# An antibody Fv against a TerB family protein

The target is a TerB family tellurite resistance protein from Capnocytophaga, or possibly one domain of it. The site is a mostly helical surface where hydrophobic side chains lie among charged and polar ones.

Target sequence: MMTDRKQLLLDLILLRGKTQDIKKELSKYSWDSVSPIVKIDTQSMIFVLTKYIKGEISTDELEEWANLVECRDDIEIPSLIQEFIFELANPEINGDITKKKVNDYVKALECENI

Starting Fv: VH: QVQLQESGPGLVKPSETLSLTCTVSGFSISLYYWHWVRQAPGKGLEWLGVISSDGTTNYNTPFTSRLTISVDTSKNQFSLKLSSVTAADTAVYYCAREYLTYFDHWGQGTLVTVSS VL: EIVLTQSPDFQSVTPKEKVTITCRASQSVDGFLHWYQQKPDQSPKLLIKHASLLHSGIPSRFSGSGSGTDFTLTINSLEAEDAATYYCQQGLDYPYTFGQGTKLEIK

Predicted complex (target, then binder):
């Protein structure tokens, strides 16, 4: 059902539940859509980054989330958010994930949202 | 524009349960963190607890046995229950939204008096 | 629990003067220290976030500084409308905590 897939994608975007469980449920849907079903926006991105800043998710969990989101064609990702997701998904290229780096991302997102 | 408004009885008898609801408008309660803070007359601000939209809670230590915070995403509301109240629980109760560890929006506050 | 101690508890000040309020944390809160203004019978109002960032719509006479354990709120040219109680709040760890408050009155 499109409603069920959309809800699972929203849960992934907002990191509601364990990424492994969401990934398993999403695997039940065919990989054939070229148009996005959902969009990750500034407030959703900041919410996930806040989970990291508050210590609710680990560096590894944030990296895993970024990889899962980046790999999906059914999630629309605005260009600035895509840049930060790419950096979070590739710490070997872009340097280790730290609270300072994540705070800098939040500040940049807030400036663009003005 | 995000707005929060507390509602509930202003008078509660000792040993009973204080029950309040915060209604959120202009923003989905499915994001961020939602708090209760109180202020006894003439006193400072006291943090009570928080709920995330997924139902995860954290309570200030003195209240862990008496406090329940819940969320109803379908009504865009979150609620406070404080059991076994005494006169020491007389306060103005605020609901607030946390954004990046600070409280950027507050309700107007509601006075709850615990009295016989 | 992280205790925040404000100084002074109370200050009566002349308009146009510079006012400094301090907040000292019992352990490092990094930059997760925020300042609020509360006027009688009103909700707290956010002034400064993350130690030094001015919140939208707040007059530029307000500024904040510090990191770690020692933080300062400054009002550069006090106005009559600034008579209020000021609170610091840490957002590093639960339980979130507030300072005891600093009451400013205008002479």
């Amino acid at each position: 059902m499109m409603t069920d897939r959309k809800q699972l994608l929203l849960d992934l975007i907002l990191l509601r539940g364990k990424t492994q469980d969401i990934k398993k449920e999403l695997s039940k849907y065919s990989w054939d859509s070229v148009s996005p079903i959902v969009k990750i926006d500034t407030q959703s991105m900041i919410f996930v980054l806040t989970k990291y800043i508050k210590g609710e998710i680990s560096t590894d969990e944030l990296e895993e989330w970024a990889n899962l989101v980046e790999c999906r064609d059914d999630i629309e990702i605005p260009s600035l958010i895509q840049e930060f997701i790419f950096e979070l998904a590739n710490p070997e290229i872009n340097g280790d994930i730290t609270k300072k780096k994540v705070n800098d991302y939040v500040k940049a997102l807030e400036c663009e949202n003005i | 524009q995000v707005q929060l408004q507390e509602s509930g009885p202003g008078l509660v008898k000792p040993s009973e349960t204080l029950s309040l609801t915060c209604t959120v408008s202009g923003f989905s309660i499915s994001l961020y963190y939602w708090h209760w803070v109180r202020q006894a007359p003439g006193k400072g601000l006291e943090w009570l607890g928080v709920i995330s939209s997924d139902g995860t809670t954290n309570y200030n230590t003195p209240f862990t046995s008496r406090l329940t915070i819940s969320v109803d995403t379908s009504k865009n509301q979150f609620s406070l229950k404080l059991s076994s109240v005494t006169a020491a629980d007389t306060a103005v109760y605020y609901c607030a939204r946390e954004y990046l560890t600070y409280f950027d929006h507050w309700g107007q506050g509601t006075l709850v008096t615990v009295s016989s | 629990e992280i205790v925040l101690t404000q100084s002074p508890d109370f200050q009566s000040v002349t308009p146009k003067e510079k006012v400094t309020i301090t907040c000292r944390a019992s352990q490092s809160v990094d930059g997760f220290l925020h300042w609020y203004q509360q006027k009688p019978d009103q909700s707290p109002k956010l002034l400064i976030k993350h130690a030094s960032l001015l919140h939208s719509g707040i007059p530029s006479r307000f500024s904040g500084s510090g990191s770690g354990t020692d933080f300062t709120l400054t009002i550069n040219s006090l106005e009559a409308e600034d008579a209020a109680t000021y609170y610091c709040q840490q957002g590093l760890d639960y339980p979130y905590t507030f300072g005891q408050g600093t009451k400013l009155e205008i002479k």

All structures and outcomes here are computed, so statements about binding describe predicted interface quality, untested by experiment. Numbering is sequential along each chain and follows no antibody scheme. Binder residues carry VH or VL, and unprefixed residues belong to the target.

In the starting model, VH Leu31, Tyr32 and Tyr33 of CDR-H1 gather around Phe47. In CDR-H3, VH Tyr99 and Leu100 rest against Ile46. Lys54 forms a salt bridge with VH Glu98 and hydrogen bonds with VL Tyr94 and Tyr96 of CDR-L3.

## The heavy-chain loops around Phe47 and Lys54

VH Y33E+Y99T gives a large predicted loss against the starting design. VH Tyr33 had packed against Phe47, Lys54 and Glu56, and VH Tyr99 against Ile46 and Glu110, each hydrogen bonding to its glutamate. The mutant has no reliable pose. Removing both rings and placing an acid near Glu56 are plausible causes that cannot be separated.

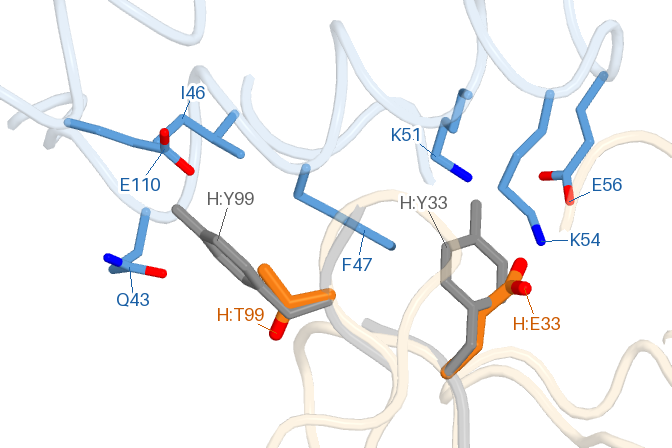
VH Y33E+Y99T overlaid on the starting pose, with old side chains gray, new ones orange and target residues, including Ile46, Phe47, Glu56 and Glu110, blue. These views use one predicted model apiece and draw its polar contacts as dashes; a bond that most other predictions lack is treated as absent in the text.

With VH Y33W + VL L53E, predicted affinity is higher, and this mutant becomes the current lead. VH Trp33 keeps the tyrosine's contacts, and its larger ring also reaches Thr50 and Lys51. VL position 53, in CDR-L2, only grazes Lys107 before and after. Elsewhere, VL Phe32 meets Lys99, while VH Tyr32 loosens from Gln43 and Phe47. Neither mutation can be credited alone.

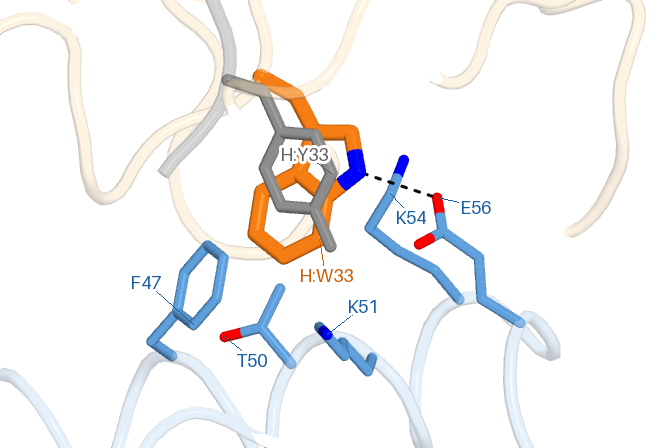
VH Y33W with Phe47, Thr50, Lys51, Lys54 and Glu56.

VH E98D brings a predicted gain and is carried forward. The shorter acid keeps the salt bridge to Lys54 but no longer packs against it, and VL Tyr94 loses its hydrogen bond there. VH Asp54 now touches Phe47, while Lys99 gains a salt bridge to VL Asp93 and a hydrogen bond to the VL Leu92 backbone. The shorter link may let neighboring loops settle differently.

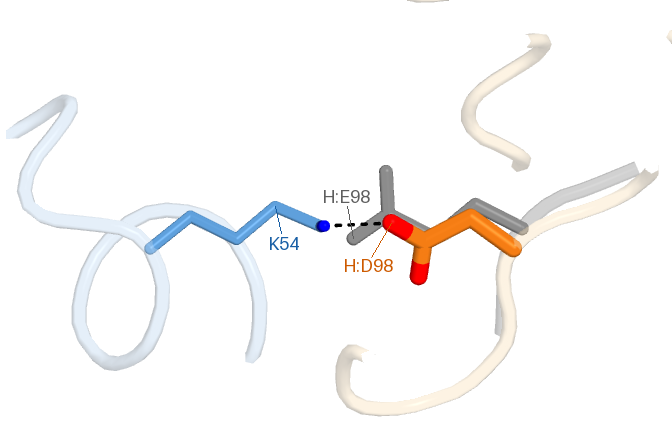
VH E98D beside Lys54.

Predicted affinity is far lower for VH Y32R+Y99I. VH Arg32 hydrogen bonds to Gln43, which the tyrosine only brushed, but VH Ile99 gives up the packing and hydrogen bond with Glu110. A short, branched side chain without a hydroxyl probably cannot do the tyrosine's job, although the arginine may also contribute.

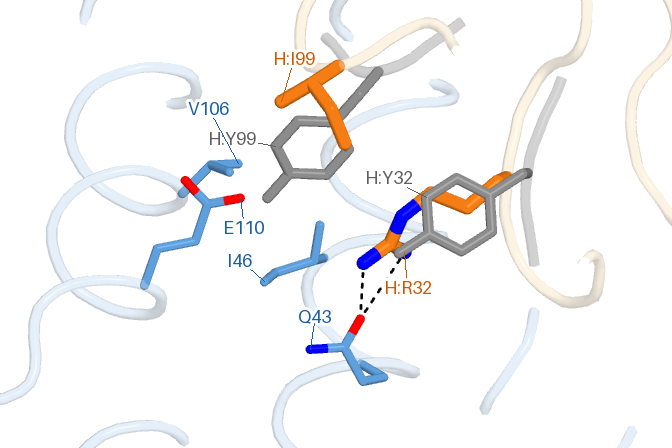
VH Y32R+Y99I with Gln43, Ile46, Val106 and Glu110.

## CDR-H3 and the surrounding loops

VH L100D + VL Y94N produces a large predicted loss. In the current lead, VH Leu100 lies against Val106, while VL Tyr94 only skims Lys54 and Glu56. The mutant cannot be placed with confidence. The cost of burying a carboxylate on a hydrophobic patch is a likely but unisolated explanation.

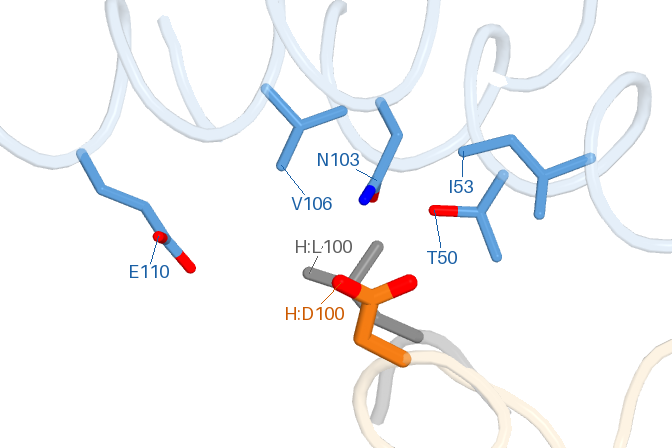
VH L100D overlaid on the current lead's pose, near Thr50, Ile53, Asn103 and Val106.

For VH Y99N + VL Y96Q, predicted affinity falls steeply. The replaced tyrosines had hydrogen bonded to Glu110 and Lys54, respectively. Amides can form such bonds too, but they offer less reach and no ring. With no dependable pose, that reason remains an inference.

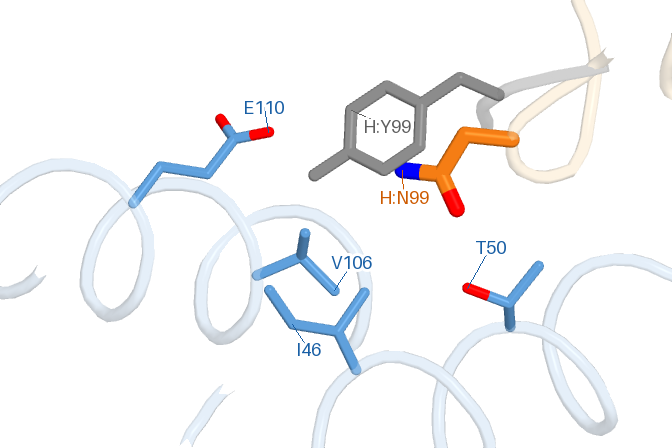
VH Y99N overlaid on the current lead's pose, near Ile46, Thr50, Val106 and Glu110.

VH W33Q+D54W results in a large predicted loss. It removes the indole spanning the surface from Phe47 to Glu56, along with a CDR-H2 acid that pairs with Arg16 and Lys51. The model settles on no convincing arrangement, so lost packing, lost charge pairing and added bulk all remain possible causes.

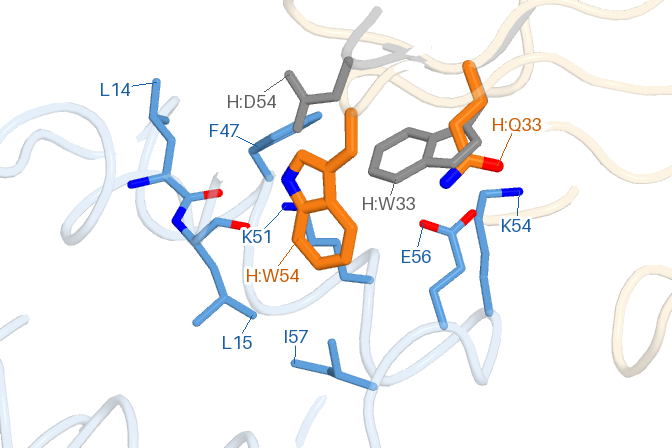
VH W33Q+D54W overlaid on the current lead's pose, near Leu14, Phe47, Lys51, Lys54 and Glu56.

## The surface between Gln43 and Val106

VH Y32F+L100Y yields a predicted gain and becomes the current lead. VH Phe32 packs against Gln43 and Phe47, which the tyrosine hardly reached. Where the leucine met only Val106, VH Tyr100 also covers Ile46, Thr50, Ile53 and Asn103, and hydrogen bonds to Asn103. A ring with a polar tip seems to suit this mixed surface, though the mutations share the credit. Nearby, VH Ser30 gains hydrogen bonds to Arg16, VH Tyr99 trades its Glu110 bond for packing on Ile46, and VH Asp54 releases Phe47 and Lys51.

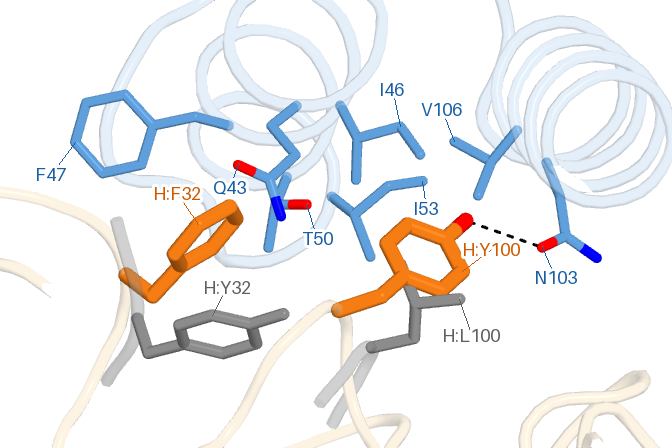
VH Y32F+L100Y with Gln43, Ile46, Phe47, Thr50, Ile53, Asn103 and Val106.

With VH F32Y+Y100K, predicted affinity is much lower. VH Tyr32 again makes only glancing contact. VH Lys100 keeps Val106 and forms a salt bridge with Glu110, but abandons Ile46, Thr50, Ile53 and Asn103, and VH Tyr102 loses its hydrogen bond to Glu110. The new charge pair apparently cannot repay the lost packing.

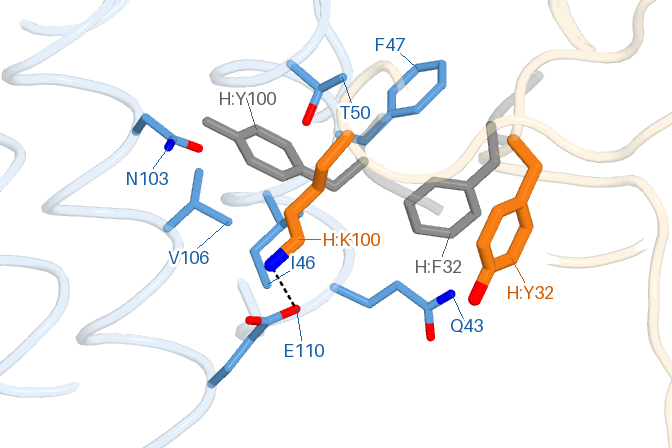
VH F32Y+Y100K with Gln43, Phe47, Asn103, Val106 and Glu110.

A large predicted loss follows VH F32Q+D98Y. VH Gln32 retains just a trace of contact with Phe47, and VH Tyr98 sits loosely by Lys54 with no charge to pair with it. VL His50 also lets go of Lys107 and Glu110. Either mutation could account for the decline.

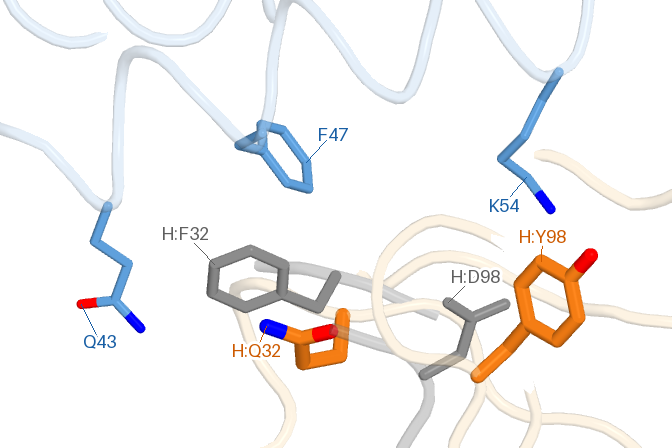
VH F32Q+D98Y with Gln43, Phe47 and Lys54.

## CDR-L3 and the target's lysines

VL Y96R sharply lowers predicted affinity. The tyrosine's hydrogen bond to Lys54 gives way to a positive charge close to that lysine. This single mutation isolates the position, and repulsion together with the missing bond is the likely reason.

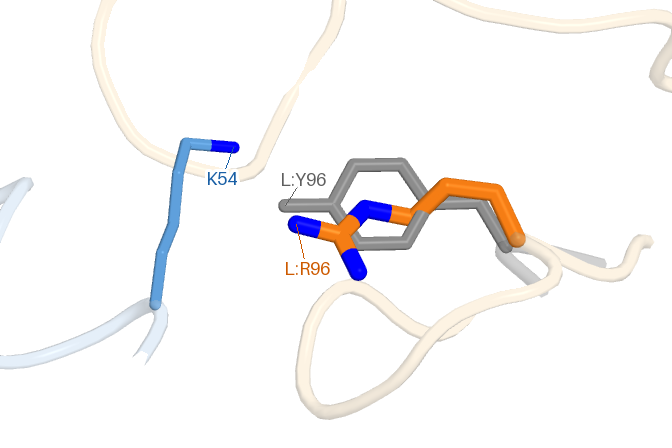
VL Y96R beside Lys54.

VL L92D leaves predicted affinity about the same and is not kept. The leucine scarcely met Lys99, whereas VL Asp92 makes a salt bridge and a backbone hydrogen bond with it. VL Phe32 also gains Lys99, but VH Leu31 slips off Phe47. These changes may cancel, or the salt bridge may be worth little in competition with water.

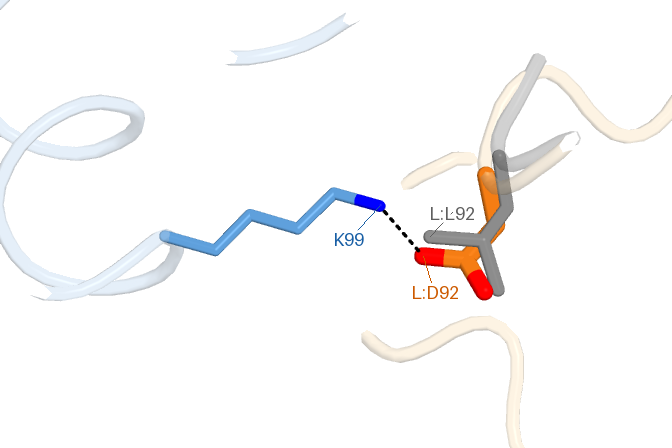
VL L92D beside Lys99.

## Side chains of CDR-H1 and CDR-H3

VH L31W+Y99K gives a predicted loss. VH Trp31 keeps Leu14 and Phe47 and adds Gln43 and Ser44. VH Lys99 hydrogen bonds to Gln43 but lacks the tyrosine's packing on Gln43 and Ile46. VH Ser30 also loses a bond to Arg16, and VH Phe32 leaves Gln43. The missing tyrosine ring or crowding by the tryptophan could be responsible.

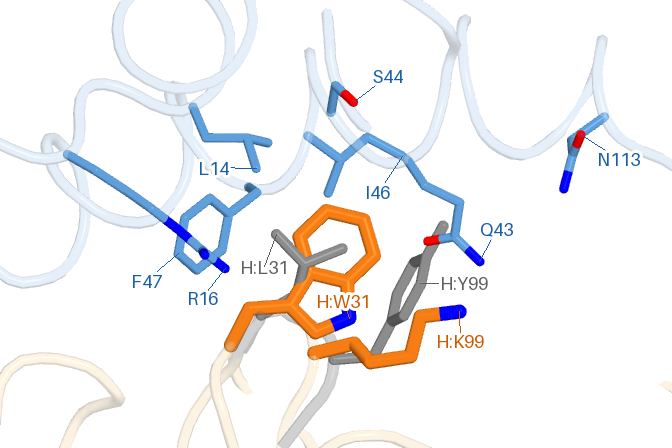
VH L31W+Y99K with Leu14, Arg16, Gln43, Ser44, Ile46 and Phe47.

The reversion VH W33Y is essentially neutral for predicted affinity, so the current lead keeps tryptophan. Tyrosine preserves the Glu56 hydrogen bond and all the packing except that on Lys51. Either ring appears adequate in this background, which cautions against assigning the earlier gain to VH Trp33 alone.

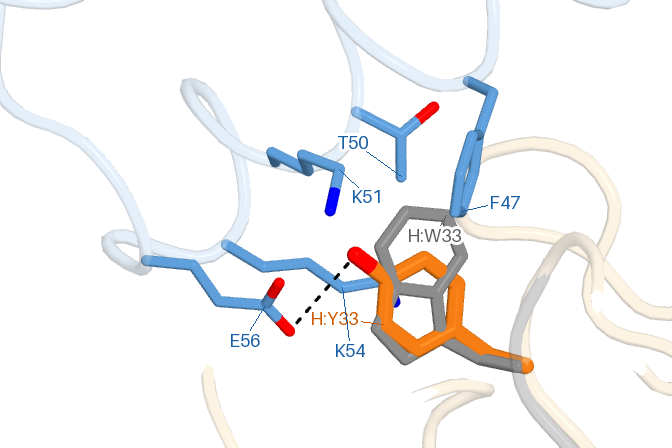
VH W33Y with Phe47, Thr50, Lys51, Lys54 and Glu56.

Predicted affinity holds roughly steady with VH Y102I, and the current lead stays. The tyrosine's packing and hydrogen bond with Glu110 disappear, and the isoleucine finds no lasting partner. VH Ser30 releases Arg16 and VL His50 releases Lys107, while VH Asp54 gains salt bridges to Arg16 and Lys51, perhaps in compensation.

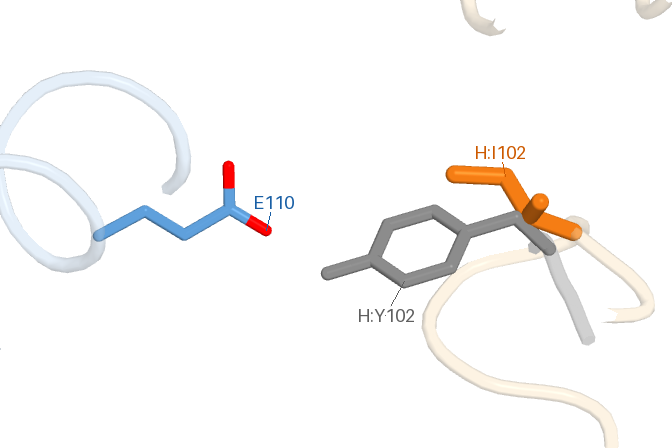
VH Y102I beside Glu110.

## The whole interface

The best design carries VH Y32F+Y33W+E98D+L100Y and VL L53E. Its predicted affinity is far higher than that of the starting Fv, and its interface is modelled with confidence.

Final Fv: VH: QVQLQESGPGLVKPSETLSLTCTVSGFSISLFWWHWVRQAPGKGLEWLGVISSDGTTNYNTPFTSRLTISVDTSKNQFSLKLSSVTAADTAVYYCARDYYTYFDHWGQGTLVTVSS VL: EIVLTQSPDFQSVTPKEKVTITCRASQSVDGFLHWYQQKPDQSPKLLIKHASELHSGIPSRFSGSGSGTDFTLTINSLEAEDAATYYCQQGLDYPYTFGQGTKLEIK

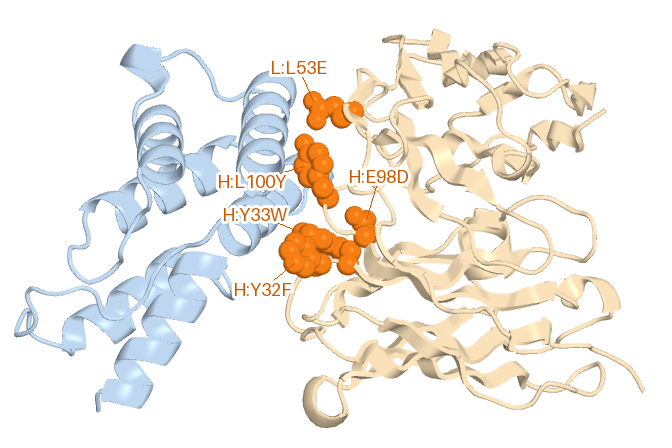
The final complex, with the target pale blue, the binder pale orange and side chains that differ from the start as orange spheres.

The predictions favor aromatic coverage of the target's helical face. Around Phe47, that means VH Phe32 beside VH Leu31, with tryptophan or tyrosine at VH 33 to hydrogen bond to Glu56. VH Tyr100 spans Ile46, Ile53 and Val106 while bonding to Asn103. VH Tyr99 seems worth keeping, since every mutant replacing it shows a predicted loss, though each also carries a second mutation.

At Lys54, the predictions favor an acid at VH 98, with aspartate ahead of glutamate, and a neutral hydrogen-bond partner such as tyrosine at VL 96. VL 92 and VH 102 tolerate the substitutions tried. The clearest thing to avoid is a positive charge beside Lys54. The paired mutations also argue against trading the packing side chains at VH 32, 33, 99 and 100 for charged or small polar ones, even when a new hydrogen bond or salt bridge results.